The target is the Holliday junction resolvase RecU from Pelosinus: MRYAHANRGKAFEESIIMVNEIYKARGKAIITKVPTEWIPIRQGGKIVSAKVENKSIVDFLGSYKGQSIAFDAKECLSSDRIRWAELKEHQQEFLDRHDKTGGISFVFVSFKGGRYFAVPWKVWEYGLDEWQAGGAASIHSKDFSPEWKVPQSLDYLPVVDRLFRKVG

The starting design is a 65-residue minibinder: MKIEEQKKILKELLEKDYREFRRRFFRFLSWLLYRLSDKDKKEFDEVYKEFLEKAKEYYKRRKKK

In silico complex, binder last:
């Protein structure tokens, strides 16, 4: 009876990793999955299991056109809504500080039916602030901006260019 | 897109149909974020602050019911 949770939800992240390898091969960008840190759990000096240590960081980091890029991947296979809190507090803090230092910062969201969106961090931040003001804790995918939509190929950098474009 | 026209439309929509307001507002906010002059960045911050305060007022009224 093997530990099956490591195999679930990987399809979205694995697809992003494959797209990132294509970007690397074409010299377009270097964007990598942040390695999972494991902490061994010991009994009598023997490793008997492991747990994941989730530090203050997001799933993907890299460089694109000389600019730092960071994003977290969130998958919503069972719902057309995503809760703002799906982005954990340490991920929020990282993206906020990354954005304030000039980095491209967003949340990459997958919904059922092959629907994908790149949501700019500053817009996600507004959603969190609205929730704190008494608004909804979640947002329905039909309320996402069409400009955030990423094609089913997951070719997301053209969308990033549109959303984070600098004039000049 | 003219910022003042969009702000006027959004203020009317906020009271009339809050769901449609939110949908259009997130599009407008995203657009403001990426116009990318220092002037446009200041406008983004002002719009963010103004409409967050309006949202607070909206939800406060609903809680009293």
């Amino acid at each position: 009876m093997r530990y099956a949770h490591a195999n679930r939800g990987k399809a979205f992240e694995e697809s992003i990793i494959m797209v990132n390898e294509i970007y690397k091969a074409r010299g377009k960008a270097i964007i990598t999955k942040v390695p999972t840190e494991w902490i061994p759990i010991r009994q009598g000096g023997k490793i008997v299991s492991a747990k994941v240590e989730n530090k203050s960081i997001v799933d993907f980091l890299g460089s694109y056109k000389g600019q730092s890029i960071a994003f977290d991947a969130k998958e919503c296979l069972s719902s057309d809504r995503i809760r703002w809190a799906e982005l954990k507090e340490h991920q929020q803090e990282f993206l906020d500080r990354h954005d304030k230092t000039g980095g491209i910062s967003f949340v990459f969201v997958s919904f059922k039916g092959g629907r994908y969106f790149a949501v700019p961090w500053k817009v996600w931040e507004y959603g969190l602030d609205e929730w704190q003001a008494g608004g909804a804790a979640s947002i329905h995918s039909k309320d996402f901006s069409p400009e955030w939509k990423v094609p089913q190929s997951l070719d997301y950098l053209p969308v990033v260019d549109r959303l984070f474009r600098k004039v000049g | 897109m003219k910022i003042e026209e969009q702000k006027k439309i959004l203020k009317e929509l906020l009271e009339k149909d809050y769901r449609e307001f939110r949908r259009r507002f997130f599009r407008f906010l995203s657009w403001l974020l990426y116009r990318l002059s220092d002037k446009d960045k200041k406008e983004f911050d002002e719009v963010y602050k103004e409409f967050l305060e309006k949202a607070k007022e909206y939800y406060k009224r609903r809680k009293k019911k």

The binder's second and third helices, with the loop between them, lie against a largely helical face of RecU. This site mixes nonpolar and aromatic residues (Trp84, Pro120, Val123, Tyr126, Ile139, Trp148) with acidic ones (Asp129, Glu130, Asp143), and includes a loop at Gly134 and a basic stretch around Lys166. Every structure and binding verdict here is predicted, and none is measured. Each step makes one replacement in the incumbent, the best binder so far.

What does p.Phe26Val, in the binder's second helix, do? It scores far below the starting design. Phe26 nestles among the target's Trp84, Val123, Tyr126, Ile139 and Trp148, whereas the valine variant cannot be placed reliably on RecU. Valine is probably too short to fill this hydrophobic pocket.

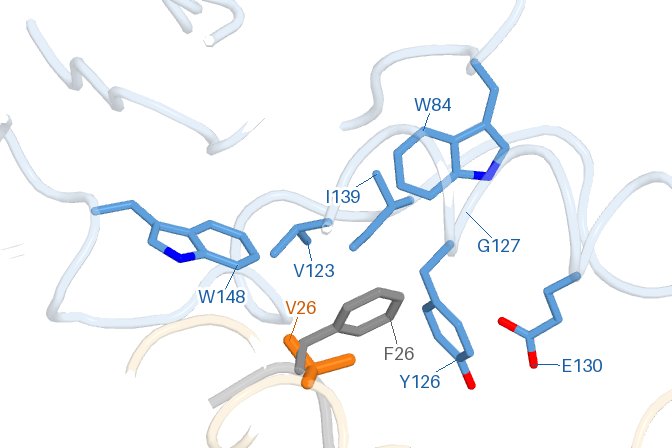
p.Phe26Val near target Trp84, Val123, Ile139 and Trp148, with the old side chain gray, the new one orange and the target's residues blue. In every panel, a dashed line is a polar contact in that particular model; some don't hold up in repeat predictions, and the text doesn't count them.

How does p.Tyr34Glu, further along that helix, fare? It is predicted to destabilize the complex. The tyrosine rests on the target's Pro120, Leu163 and Phe164, and with glutamate the binding arrangement becomes uncertain. A carboxylate is likely a poor substitute for a ring on such a greasy patch.

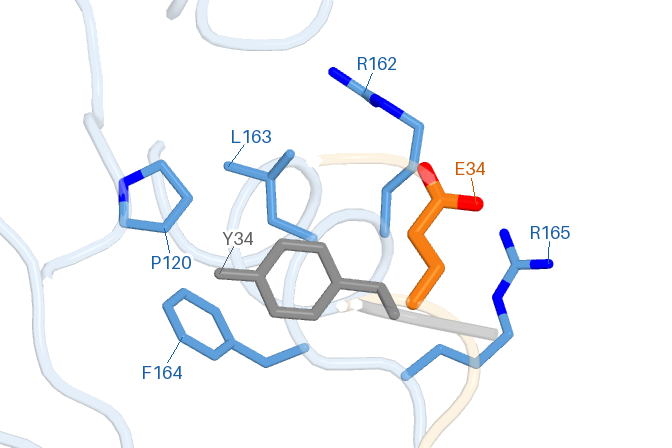
p.Tyr34Glu beside target Pro120, Leu163 and Phe164.

What follows from p.Tyr48Phe, in the third helix? The variant scores below the incumbent. Tyr48 lies against the target's Tyr126 and hydrogen-bonds to Asp129 and to the backbone of Glu125 and Tyr126. Phenylalanine yields no dependable model of the complex, and since it lacks only the hydroxyl, that group's bonding appears to matter.

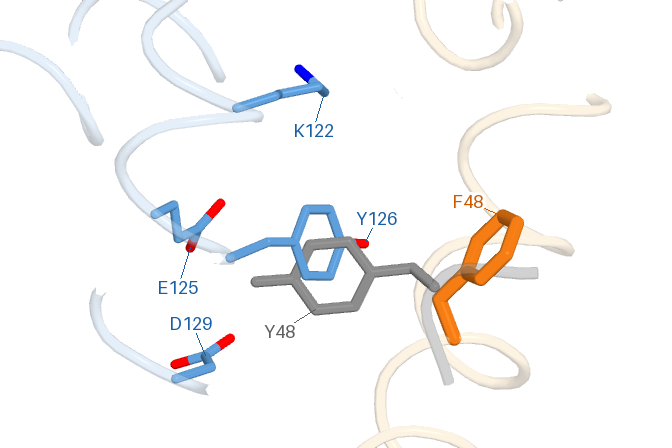
p.Tyr48Phe beside target Glu125, Tyr126 and Asp129.

And p.Tyr48Trp, with its larger ring? This too is predicted to destabilize the complex, and the binder's placement is again doubtful. Tryptophan can donate a hydrogen bond, but from a different position, so it probably cannot reproduce tyrosine's links to Asp129 and the target backbone.

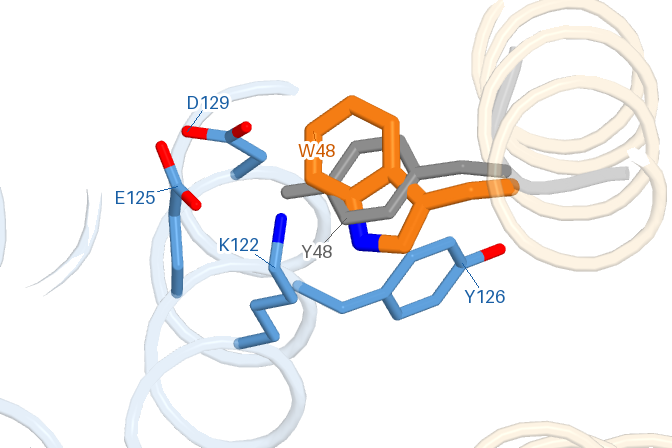
p.Tyr48Trp with target Lys122, Glu125, Tyr126 and Asp129.

What comes of p.Tyr59Glu, late in the third helix? It scores below the incumbent. Tyr59 covers the target's Glu130, Gly134 and Gly135, while the variant finds no convincing fit. Glutamate removes the ring and would bring a negative charge near Glu130, either of which could be responsible.

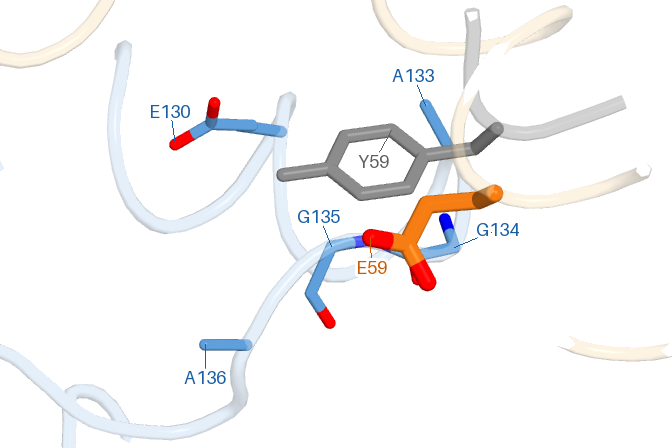
p.Tyr59Glu, laid onto the earlier design's pose, near target Glu130, Gly134 and Gly135.

Where does p.Tyr48Met land? It scores below the incumbent, with no trustworthy binding geometry. Methionine offers flexible, nonpolar bulk but no hydroxyl to bond with the target's Asp129 or backbone. That absence is common to all three substitutes for Tyr48 and plausibly explains their results.

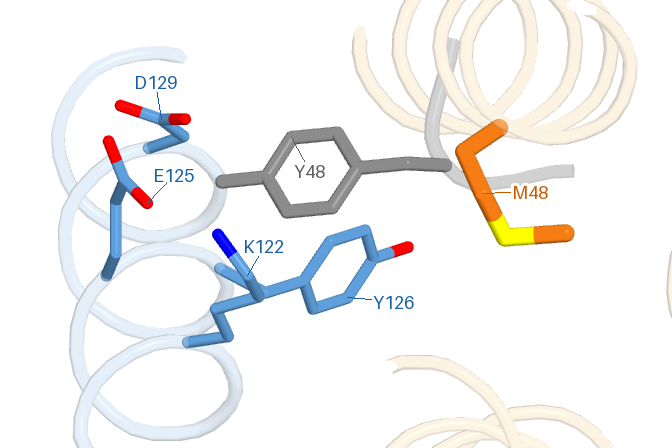
p.Tyr48Met near target Glu125, Tyr126 and Asp129.

What about p.Leu52Asn, one turn further on? It is predicted to destabilize the complex greatly. Leu52 presses against the target's Tyr126 and Asp129, and its backbone hydrogen-bonds to Tyr126. Asparagine leaves the docking unresolved, perhaps because it is both more polar and less suited to a helix.

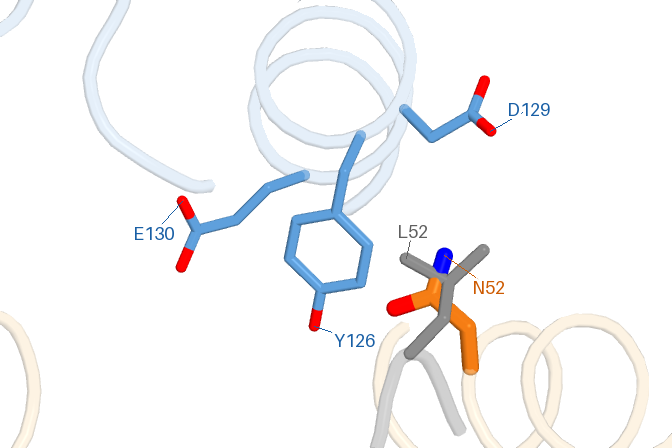
p.Leu52Asn, superimposed on the earlier design's pose, by target Tyr126, Asp129 and Glu130.

What is the effect of p.Arg27His, in the second helix? It scores about level with the incumbent, which stays. Arginine touches the target's Ser145 and Pro146; histidine instead hydrogen-bonds to Ser145 and meets Glu147. Elsewhere, binder Arg19 loses its salt bridge to target Asp143 as binder Arg23 settles against that residue. The gains and losses seem to cancel.

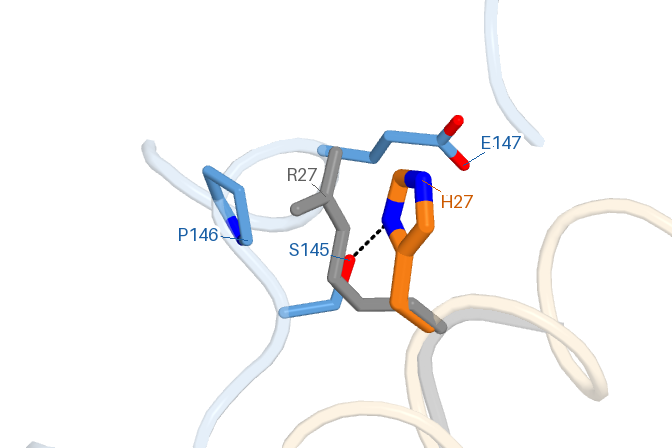
p.Arg27His beside target Ser145, Pro146 and Glu147.

How does p.Arg22Leu, in the same helix, compare? It scores far below the incumbent. Arg22 lies along the target's Glu130 and forms a salt bridge with it. Leucine cannot pair with a charge, and its variant has no well-defined pose, suggesting that this bridge helps hold the binder in place.

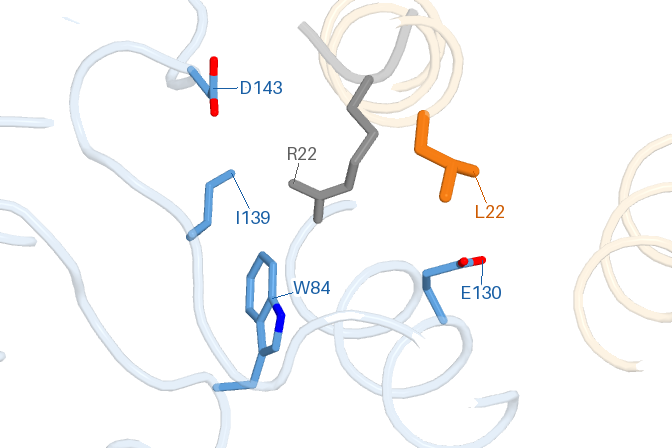
p.Arg22Leu near target Trp84, Glu130, Ile139 and Asp143.

What happens with p.Tyr59His? It is predicted to stabilize the complex greatly and becomes the incumbent. Histidine keeps tyrosine's contact with the target's Gly134 and Gly135, and hydrogen-bonds to Glu130 where tyrosine only leaned on it. Binder Arg19 and Arg23 also close in on target Asp143, and binder Tyr48 on Glu125. A compact polar ring may suit this spot between an acid and a glycine loop.

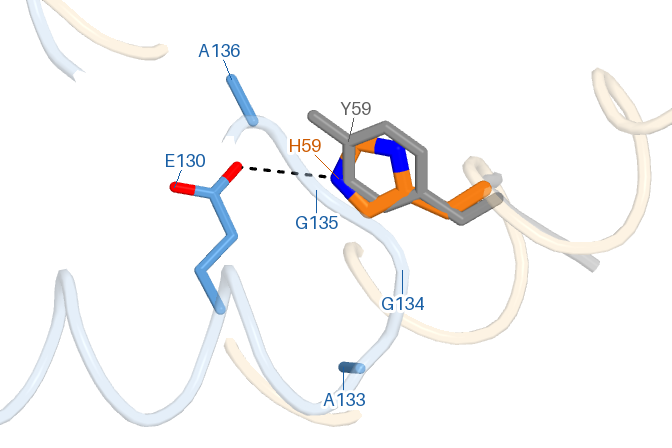
p.Tyr59His with target Glu130, Gly134 and Gly135.

With His59 in place, what does p.Phe44Arg in the third helix do? It scores above the incumbent and is carried forward. Phe44 touches the target's Lys122, whereas arginine has no lasting partner on RecU. Binder Leu29 gains contact with target Val123, but binder Tyr34, Tyr48 and Leu52 lose packing with Arg165, Asp129 and Glu130, respectively. These contacts do not explain the improvement.

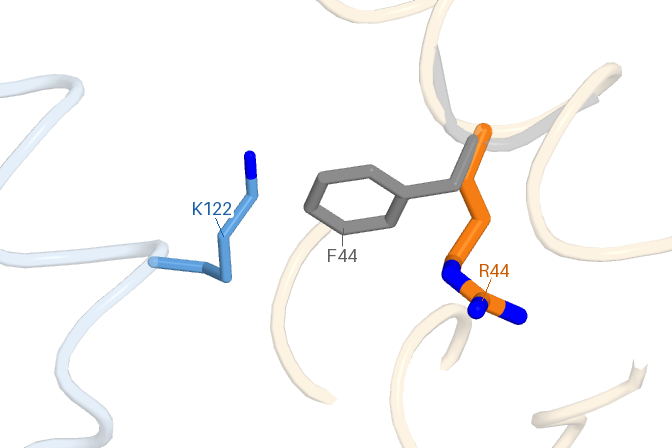
p.Phe44Arg near target Lys122.

How does p.Leu36Arg, in the connecting loop, turn out? Predicted stability is essentially unchanged, so leucine stays. Leu36 only grazes the target's Lys166, and arginine makes no persistent contact, so there seems to be little to lose or gain in the exchange.

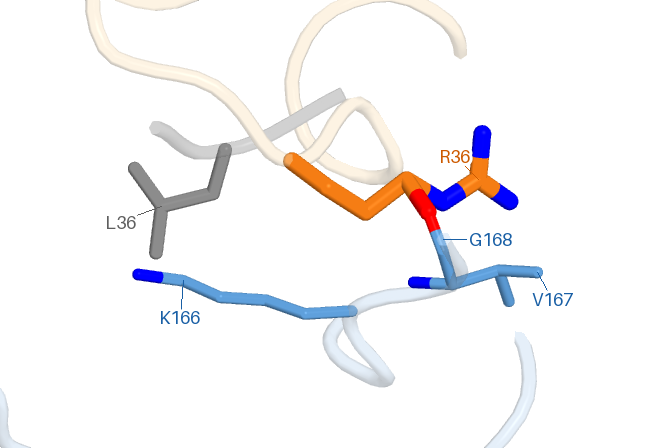
p.Leu36Arg near target Lys166, Val167 and Gly168.

What if p.His59Tyr restores the original residue? The variant scores below the incumbent. In the current model His59 sits on the target's Ala133, Gly134 and Gly135, with no hydrogen bond to Glu130 evident. Tyrosine trades Ala133 for contact with Glu130. The preference for histidine thus holds alongside Arg44, and may owe as much to fit as to hydrogen bonding.

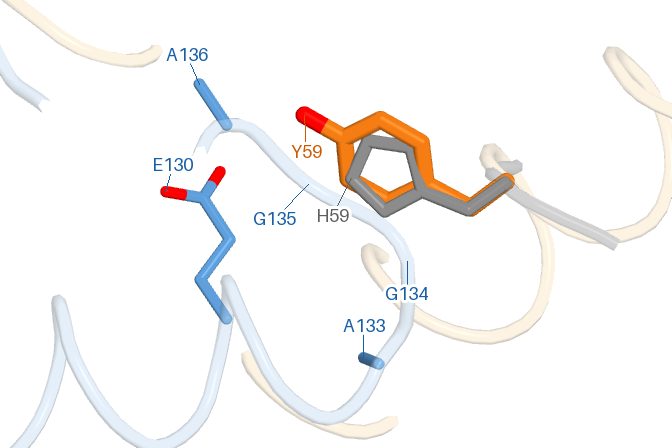
p.His59Tyr beside target Glu130, Ala133, Gly134 and Gly135.

What does p.Tyr18Lys, in the second helix, bring? It is predicted to destabilize the complex greatly. Tyr18 both rests on and hydrogen-bonds to the target's Glu130, but lysine, despite its opposite charge, engages nothing consistently. New contacts elsewhere, from binder Arg22 to Asp143, Arg35 to the Arg165 backbone and Ala55 to Glu130, do not compensate. The rigid ring probably positions a donor better than a flexible chain can.

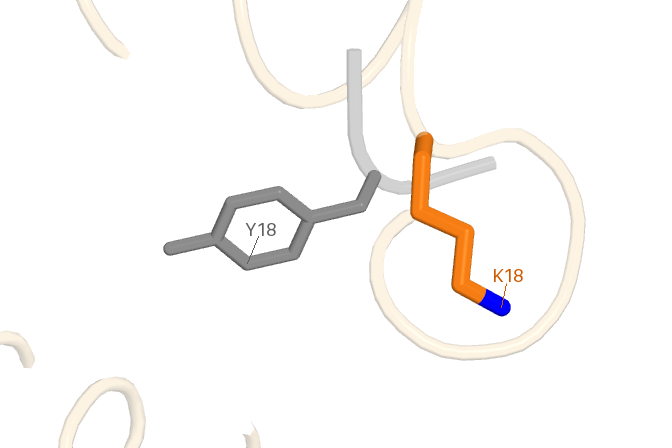
p.Tyr18Lys, with the old binder laid onto the new pose.

Where does p.Phe51Arg, in the third helix, come out? It scores far below the incumbent, and no reliable complex emerges. Phe51 hydrogen-bonds to the target's Tyr126 through its backbone, which arginine could also do, so that contact alone does not account for the drop. The ring may help support the binder's own helices.

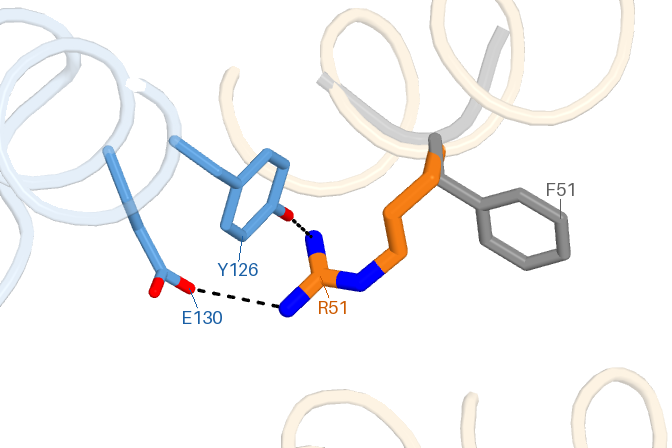
p.Phe51Arg near target Tyr126 and Glu130.

And what of p.His59Arg? A large destabilization is predicted. Like histidine, arginine covers the target's Gly134 and Gly135, and it adds a salt bridge to Glu130 and a hydrogen bond to the Ala133 backbone. Binder Arg27 and Leu52 gain packing as well. However, binder Tyr18 stops packing against Glu130, and Phe51 loses its backbone bond to Tyr126. The long side chain may make its own bonds at its neighbours' expense.

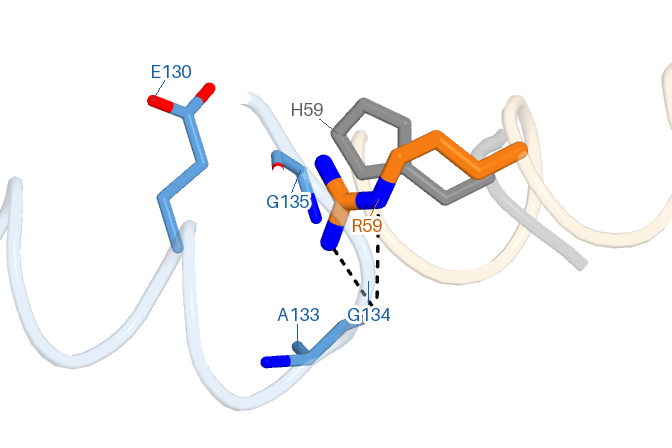
p.His59Arg with target Glu130, Ala133, Gly134 and Gly135.

What does an added hydroxyl do in p.Phe26Tyr? The variant scores below the incumbent. Tyrosine keeps contact with the target's Val123, Ile139 and Trp148 but loses Trp84. Further away, binder Arg35 bonds to the backbone of target Arg162 and Arg165, while binder Arg44 approaches the like charge of Lys166. Together with the valine result, this suggests a pocket that prefers a large, wholly nonpolar ring.

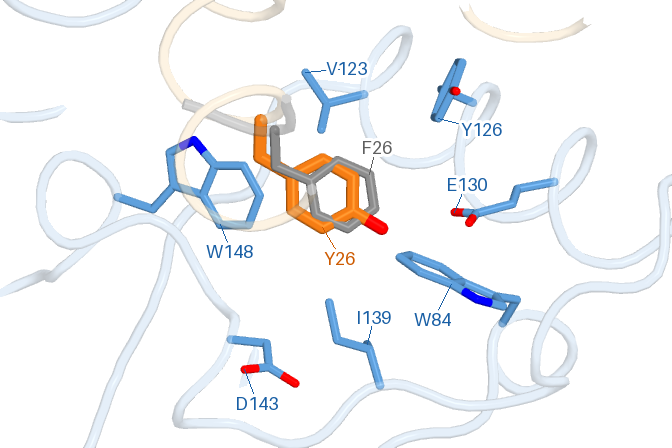
p.Phe26Tyr among target Trp84, Val123, Ile139 and Trp148.

How does the loop respond to p.Leu36Asp? The replacement is predicted to stabilize the complex and is kept. Where leucine merely brushes the target's Lys166, aspartate lies against it and forms a salt bridge. Since arginine here made no difference, the gain likely comes from the complementary charge.

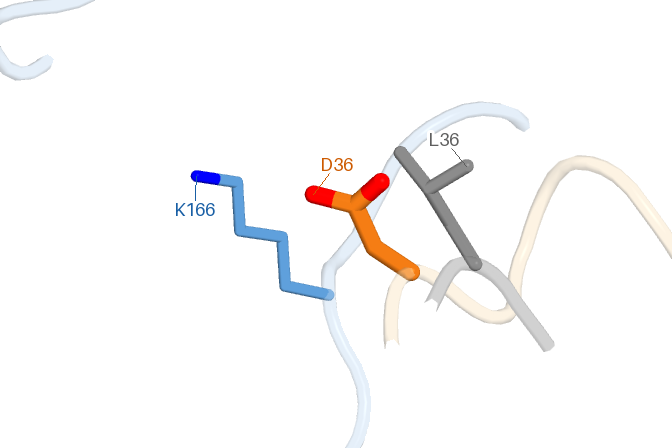
p.Leu36Asp beside target Lys166.

The best design overall carries p.Leu36Asp/p.Phe44Arg/p.Tyr59His, scores far above the start and has a confidently predicted interface: MKIEEQKKILKELLEKDYREFRRRFFRFLSWLLYRDSDKDKKERDEVYKEFLEKAKEYHKRRKKK

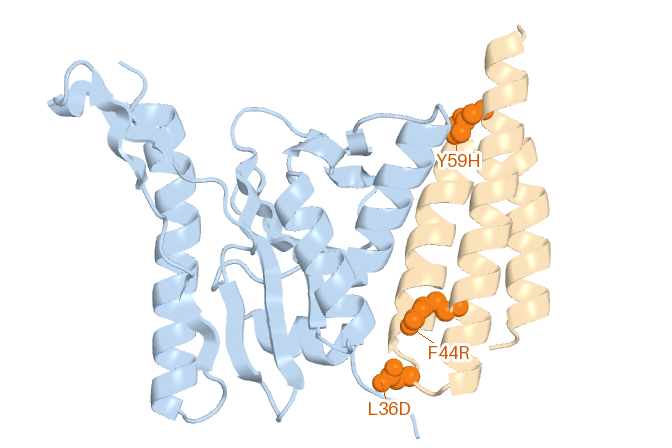
The whole final complex, with the target pale blue, the binder pale orange and the side chains that differ from the start as orange spheres.

What, then, does RecU want from a binder? The predictions favor a nonpolar core, with phenylalanine at binder position 26 filling the pocket around target Trp84, Val123, Ile139 and Trp148. Around target Tyr126 and Asp129 they favor tyrosine at 48, hydroxyl included, leucine at 52 and phenylalanine at 51. Target Glu130 is best served by tyrosine at 18, arginine at 22 and histidine at 59, which also covers the glycine loop. Toward the basic stretch, tyrosine is preferred over glutamate at 34, and aspartate at 36 pairs with target Lys166. Position 27 accepts arginine or histidine, and 44 does better as arginine for reasons that remain unclear.

The predictions argue against shrinking Phe26 or adding a hydroxyl to it, removing the hydroxyl of Tyr48, making positions 51 or 52 polar, stripping the charge from Arg22, or putting an acid at 34 or 59. They also discourage long basic side chains at 18 and 59, even though an acidic target residue lies close by.